Biochemist: The target is a tetratrico peptide repeat group 5 domain-containing protein from Thermoprotei: MDIEKLIEEGYRRPDHELEDYFRKLYEEFNDDPRIVYEYANVLDYLGKEREAIPLYREALRKGVSGKRHDMCLVQLASSLRLVGDFRESYEILSNLFHGTKEPSSLLFLSLTLVSLNKMDEAFCLMFRYILGKNEGFLEDYRRALTQYIDEICKNQGNI

The starting binder is a nanobody: QVQLVESGGGLVQAGGSLKVSCAASGRTKSPGAMAWFRQAPGKEREFVSGIAWDGSTEYADSVKGRFTISRDNTKNTVSLQMDSLKPEDTAVYYCAASKRFDPDLSDLEQYHYWGQGTQVTVSS

Computed backbone of the complex, before any changes:
Amino acid sequence: MDIEKLIEEGYRRPDHELEDYFRKLYEEFNDDPRIVYEYANVLDYLGKEREAIPLYREALRKGVSGKRHDMCLVQLASSLRLVGDFRESYEILSNLFHGTKEPSSLLFLSLTLVSLNKMDEAFCLMFRYILGKNEGFLEDYRRALTQYIDEICKNQGNI
Amino acid sequence: QVQLVESGGGLVQAGGSLKVSCAASGRTKSPGAMAWFRQAPGKEREFVSGIAWDGSTEYADSVKGRFTISRDNTKNTVSLQMDSLKPEDTAVYYCAASKRFDPDLSDLEQYHYWGQGTQVTVSS
Repeated sequence: MDIEKLIEEGYRRPDHELEDYFRKLYEEFNDDPRIVYEYANVLDYLGKEREAIPLYREALRKGVSGKRHDMCLVQLASSLRLVGDFRESYEILSNLFHGTKEPSSLLFLSLTLVSLNKMDEAFCLMFRYILGKNEGFLEDYRRALTQYIDEICKNQGNI
Repeated sequence: QVQLVESGGGLVQAGGSLKVSCAASGRTKSPGAMAWFRQAPGKEREFVSGIAWDGSTEYADSVKGRFTISRDNTKNTVSLQMDSLKPEDTAVYYCAASKRFDPDLSDLEQYHYWGQGTQVTVSS
């Protein structure tokens, strides 16, 4: 049977059936990192982040790829932050953001920086990212705001 | 279980603007993706706009440039600002949410929670 079809059939189940359905898929198909990732995601969705963490790690170790790979790193880091493992969350998101510049990693990196009590770093990171966007409302102010942010954030890294 | 409640529908003249909102409740964690679909009488439910967990958006071609989707994760709400409304925009507008973290935003089958709908009527 198509693995992607089995995954989608699972998601159509009521919430109280999700964990059991995906656990049984995992028991049968855990050689497929897509199944491992989706089981972790279901546990995360149900608020069981501590249980999801080892499964996210397993999916990465088994070579989950494509869009699921980046999402797996982001979700692992998010779960780590929520259970209080802020330093590992930071390391994952920092490597992902600086390596790929993916916008979702920046959002989660900012949350982790706040959890590390580094709000000035989070502010500077997010503001510089916004200034880099090609948005019409920025057109008249980008130069001035960039100068102000460079002054305010001179001891914080650049994007 | 997640419950979705739409609001803000109504009657508006062509060329006017209207904002519909959807509140999600029943969980502490925001859904991974939320979307608006619409259904005119005698027609199938069609995709209007969706917003992913990372804030990226999609729009049906028929509404691009006129509608803007936005999300407030602190209130678990999604809103659709509808400008330059046309009579063909008349429909019941449904809020939808996905259990998947990153669904295909335009795929109706990947949404698992649906609101009751709010009527938008655009008169000429």

How does it sit?

Structural biologist: Numbered sequentially, not by an antibody scheme, its CDR3 pairs Lys99 with target Asp15, and Arg100 with target Glu8 and Glu38. In CDR1, Arg27 rests on target Tyr45 and Lys29 pairs with target Asp44 and Glu49. In CDR2, Trp53 covers target Met71, Val74, Ser104 and Phe108. All structures and binding effects here are computed and would need confirming by experiment.

Biochemist: Does the nanobody bind better with alanine in place of Asp54, glycine in place of Arg100 and phenylalanine in place of Tyr113?

Structural biologist: No, it is predicted to bind far worse. Asp54 originally touches target Ser104, Arg100 makes its salt bridges, and Tyr113 hydrogen-bonds to target Asp15 and Tyr45. This design cannot be placed reliably, and it doesn't separate the mutations' effects.

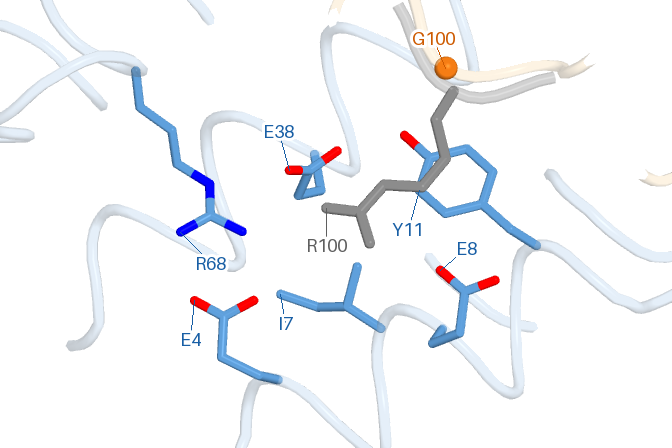
Glycine in place of binder Arg100, overlaid on the earlier pose, with the old side chain gray, the new residue orange and target residues including Glu8, Tyr11 and Glu38 blue. Each close-up shows one of several predicted models, with close polar atoms joined by dashes; a bond that most other predictions lack is treated as absent in the text.

Biochemist: Better, worse or a tie for aspartate in place of Lys29, glycine in place of Arg100 and tyrosine in place of Phe101?

Structural biologist: Far worse, by prediction, with no dependable pose. Besides losing arginine, it puts a negative charge where Lys29 faces target Asp44 and Glu49, and adds a hydroxyl where Phe101 meets target Met71 and Gln75. Any of these could contribute.

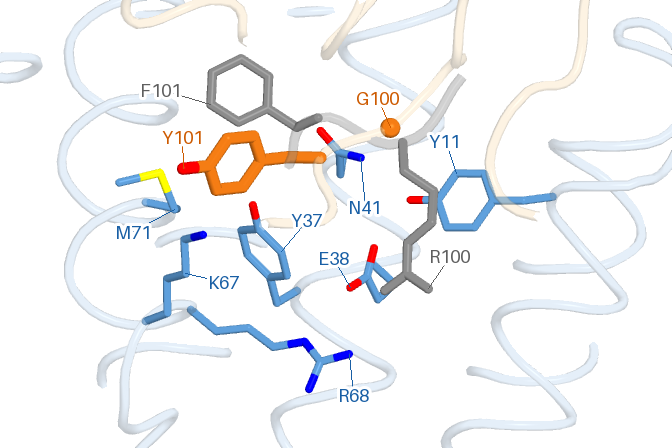
Glycine in place of binder Arg100 and tyrosine in place of Phe101, overlaid on the earlier pose near target Tyr11, Glu38 and Met71.

Biochemist: Is glycine in place of Arg100, alone, affinity-enhancing, reducing or neutral?

Structural biologist: Strongly affinity-reducing, as computed. No trustworthy pose emerges, but glycine has no side chain to reach the target's glutamates or lie against its Tyr11. This mutation alone could account for both earlier losses.

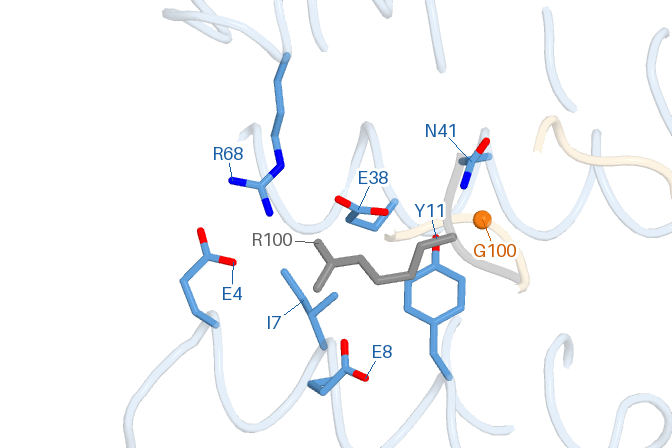
Glycine in place of binder Arg100, overlaid on the earlier pose near target Glu8, Tyr11 and Glu38.

Biochemist: How would histidine in place of both Arg27 and Arg100, with proline in place of Phe101, change the interaction?

Structural biologist: It is expected to weaken it greatly. The new arrangement is uncertain. Histidine, shorter and mostly neutral, probably replaces neither Arg100's salt bridges nor Arg27's hydrogen bond to the target's Tyr45 backbone, while proline removes Phe101's aromatic packing. Their shares are unknown.

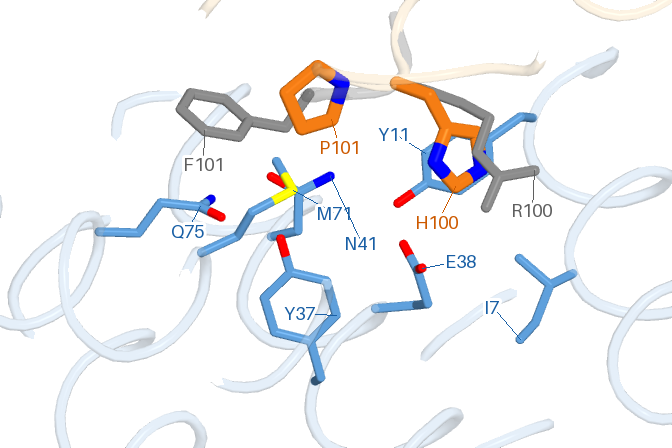
Histidine in place of binder Arg100 and proline in place of Phe101, with target Tyr11, Glu38, Met71 and Gln75.

Biochemist: Does it bind better with phenylalanine in place of Asp54?

Structural biologist: No, predicted binding is about the same. Aspartate touches target Ser104, near the like-charged Glu102. Phenylalanine covers target Met71, Val74, Ser104 and Phe108, but binder Trp53 loses Met71 and Val74, so the rings may simply trade contacts. The start remains the working design.

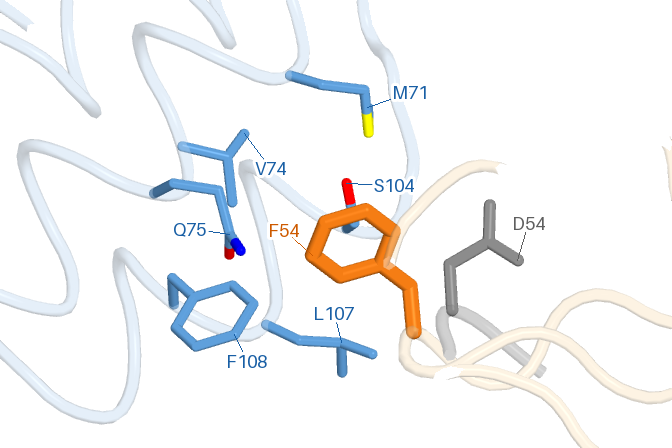
Phenylalanine in place of binder Asp54, with target Met71, Val74, Ser104 and Phe108.

Biochemist: Better, worse or a tie for isoleucine in place of Lys99?

Structural biologist: Worse, in the prediction. Lysine lies along target Tyr11 and Tyr45, hydrogen-bonds to the Arg13 backbone and pairs with Asp15. Isoleucine's placement is unclear, but it offers hydrocarbon without the charged tip, which probably matters here.

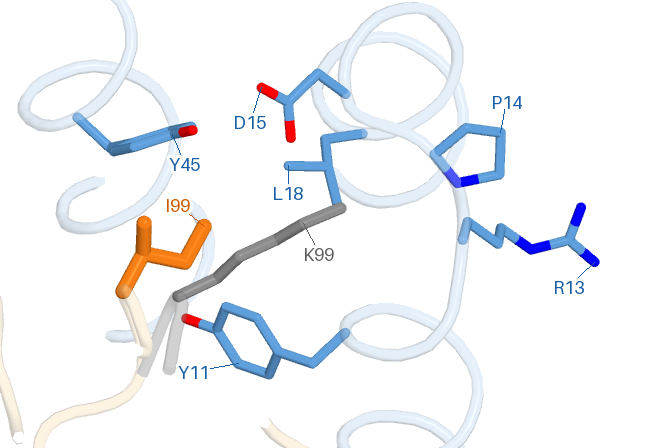
Isoleucine in place of binder Lys99, with target Tyr11, Arg13, Asp15 and Tyr45.

Biochemist: How would you categorise glutamine in place of Arg100?

Structural biologist: Affinity-reducing, as modelled, and without a settled pose. Glutamine is fairly long and can hydrogen-bond, but cannot form arginine's salt bridges with target Glu8 and Glu38. Polarity alone seems insufficient.

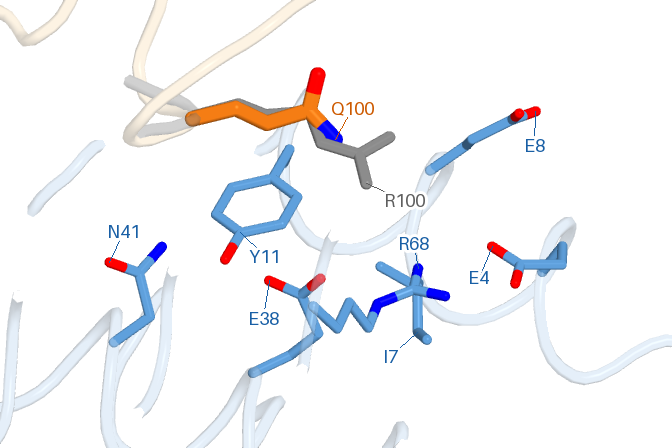
Glutamine in place of binder Arg100, with target Glu8, Tyr11 and Glu38.

Biochemist: How would aspartate in place of His112 change the interaction?

Structural biologist: It is predicted to weaken it sharply. Histidine rests against target Tyr11 and Arg12. With no reliable pose for aspartate, I can only infer that a small, strongly hydrated carboxylate substitutes poorly for that ring, even beside an arginine.

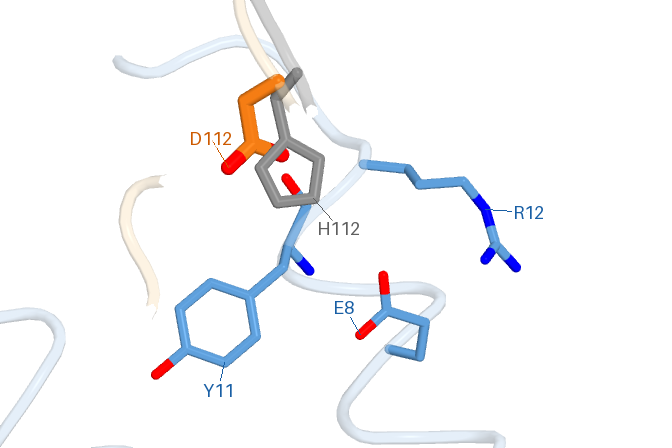
Aspartate in place of binder His112, overlaid on the earlier pose near target Glu8, Tyr11 and Arg12.

Biochemist: Does it bind better with valine in place of Pro103?

Structural biologist: Yes, predicted binding is better. Proline makes no lasting contact, whereas valine's backbone hydrogen-bonds to target Lys67. Binder Trp53 gains target Gln75 and Ser78, and binder Asp102 gains target Tyr37, although binder His112 and Tyr113 lose target Arg12 and Tyr45 respectively. Removing proline's constraint may let the loop settle differently. This becomes the working design.

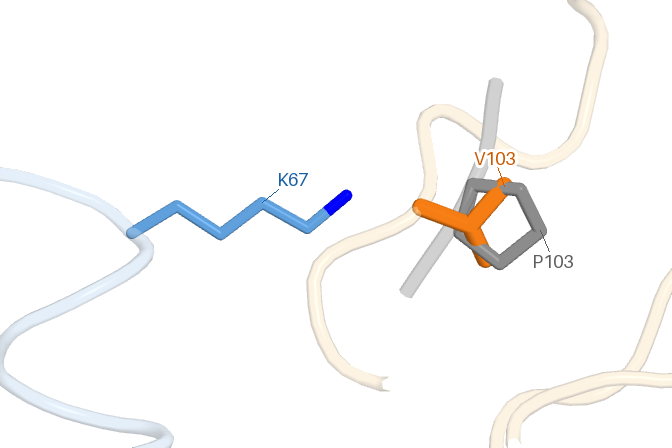
Valine in place of binder Pro103, with target Lys67.

Biochemist: Better, worse or a tie for leucine in place of Pro31?

Structural biologist: Better, as computed, so leucine joins Val103 in the working design. Proline only grazes target Tyr45, and leucine has no consistent partner. Binder Arg100 gains a salt bridge to target Glu4, while binder Lys29 loses its bridge to target Asp44. These contacts don't clearly explain the gain.

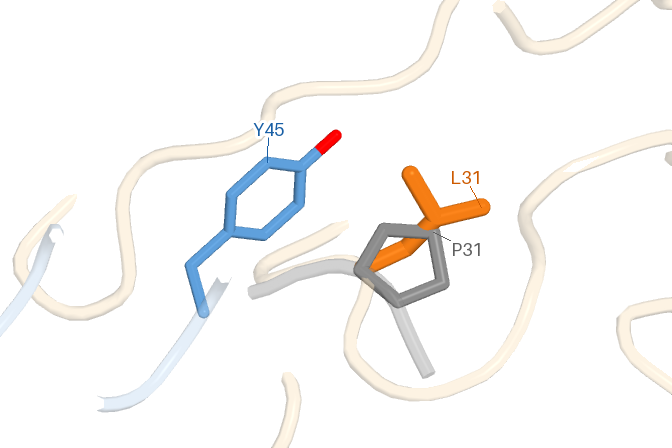
Leucine in place of binder Pro31, with target Tyr45.

Biochemist: How would you categorise arginine in place of Trp53, tryptophan in place of Arg100 and histidine in place of Tyr113?

Structural biologist: Strongly affinity-reducing, by prediction, leaving the pose unresolved. Charge replaces the ring on the target's Val74 and Phe108 patch, a ring replaces the charge facing its glutamates, and the tyrosine bonding to its Asp15 is gone. Each is a plausible mismatch, but none is isolated.

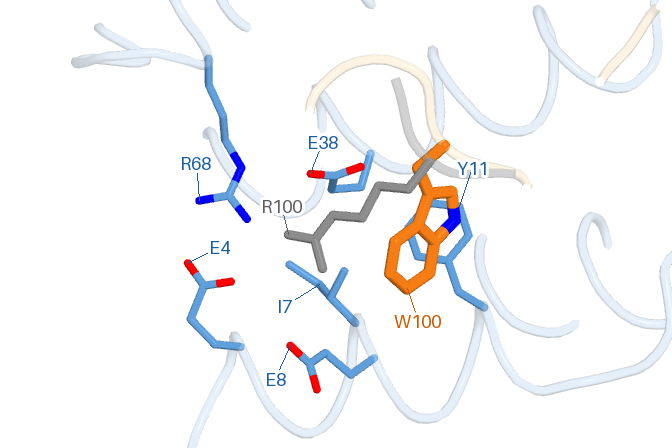
Tryptophan in place of binder Arg100, overlaid on the earlier pose near target Glu4, Glu8, Tyr11 and Glu38.

Biochemist: How would tryptophan in place of Lys99 change the interaction?

Structural biologist: It is expected to weaken it greatly. No convincing pose results. Like isoleucine, tryptophan cannot keep lysine's salt bridge to target Asp15, and its bulk may also fit badly beside target Tyr11 and Tyr45.

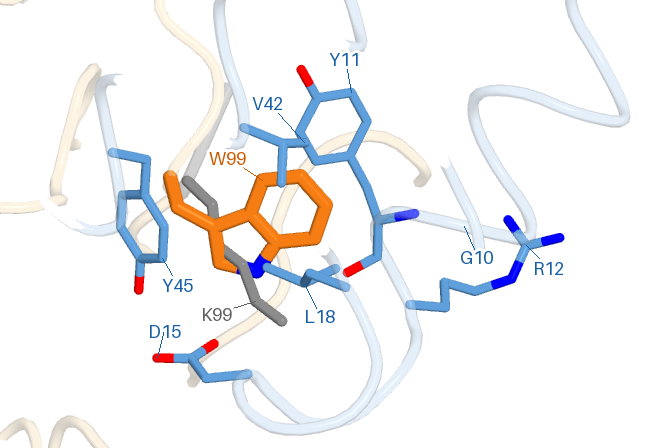
Tryptophan in place of binder Lys99, overlaid on the earlier pose near target Tyr11, Asp15 and Tyr45.

Biochemist: Does it bind better with proline in place of Gly32, glutamate in place of Leu108 and serine in place of Gln110?

Structural biologist: Yes, modelled binding is better, and all three enter the working design. Pro32 sits against target Tyr45, where glycine has no stable contact. Position 108 stays unengaged, and serine gives up Gln110's faint touch on target Glu8. Binder Lys29 regains its salt bridge to target Asp44 and bonds to that residue's backbone. Binder Asp54 gains target Phe108, while binder Trp53 and Asp102 lose packing against target Met71 and Arg68 respectively. Proline may steady CDR1, but no single mutation can take the credit.

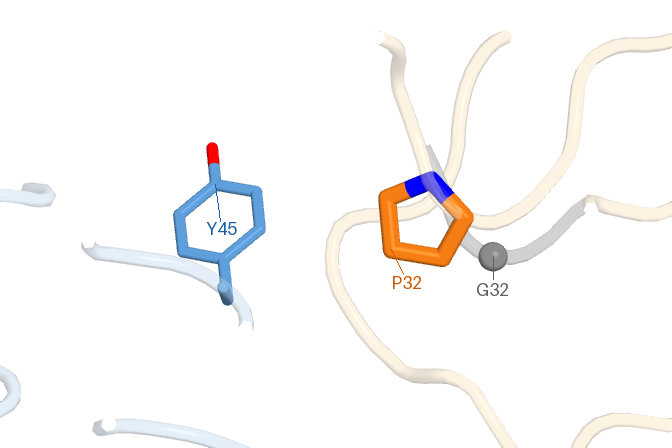
Proline in place of binder Gly32, with target Tyr45.

Biochemist: Better, worse or a tie for leucine in place of Met34?

Structural biologist: A predicted tie, so methionine stays. Neither side chain holds a contact with the target, which may explain it. Binder Tyr113 loses its hydrogen bond to target Tyr45 without evident cost.

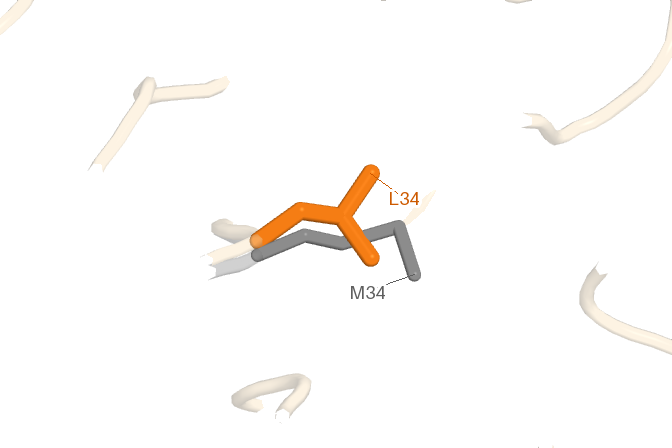
Leucine in place of binder Met34, with no target residue near enough to draw.

Biochemist: How would you categorise arginine in place of Leu31, serine in place of Arg100 and leucine in place of Tyr113?

Structural biologist: Strongly affinity-reducing, as computed, with no secure placement. Leu31 only brushes target Tyr45 in the working design, but Arg100 engages target Tyr11 and Glu38, and Tyr113 bonds to target Asp15 and Tyr45. Serine lacks the charge and reach, and leucine the hydroxyl. That fits the earlier Arg100 losses, though all three mutations may contribute.

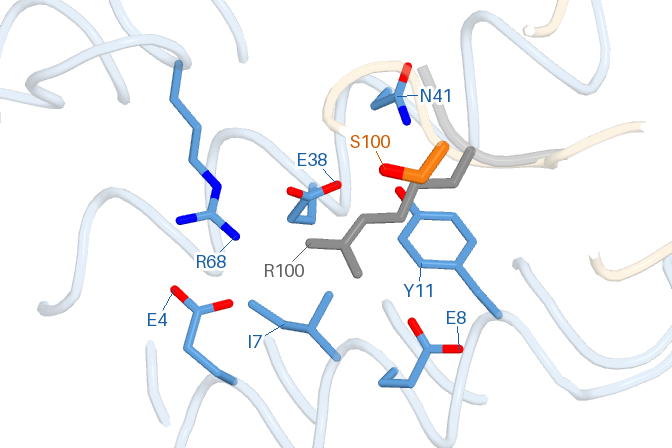
Serine in place of binder Arg100, with target Tyr11, Glu38 and Arg68.

Biochemist: Which design is best overall?

Structural biologist: The working design, carrying Leu31, Pro32, Val103, Glu108 and Ser110: QVQLVESGGGLVQAGGSLKVSCAASGRTKSLPAMAWFRQAPGKEREFVSGIAWDGSTEYADSVKGRFTISRDNTKNTVSLQMDSLKPEDTAVYYCAASKRFDVDLSDEESYHYWGQGTQVTVSS

It is predicted to bind far better than the start, with a confidently modelled interface.

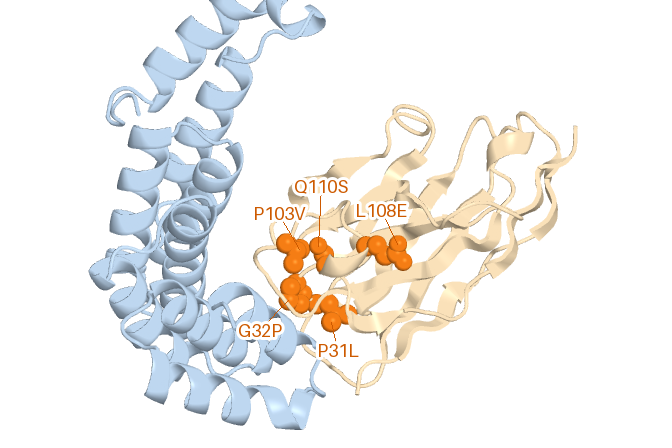
The final complex, with the target pale blue, the binder pale orange and side chains that differ from the start as orange spheres.

Biochemist: What does this target want from a binder?

Structural biologist: The predictions favor long, positive side chains at binder positions 99 and 100: lysine reaching target Asp15 and arginine reaching target Glu38, both lying against target Tyr11. They also favor histidine over aspartate at binder position 112, beside that same tyrosine.

Around this core, binder Trp53 covers the target's Val74 and Phe108 patch, binder Lys29 pairs with target Asp44 and Glu49, and binder Arg27, Pro32, Phe101 and Tyr113 surround target Tyr45. Those roles rest on modelled contacts, since none of these positions is mutated alone.

The predicted gains come from loop positions that begin with little or no contact, and each improved design removes or adds a proline, suggesting that loop shape matters. The predictions therefore favor tuning those neighbours, while avoiding uncharged replacements for binder Lys99 or Arg100 and aspartate in place of His112.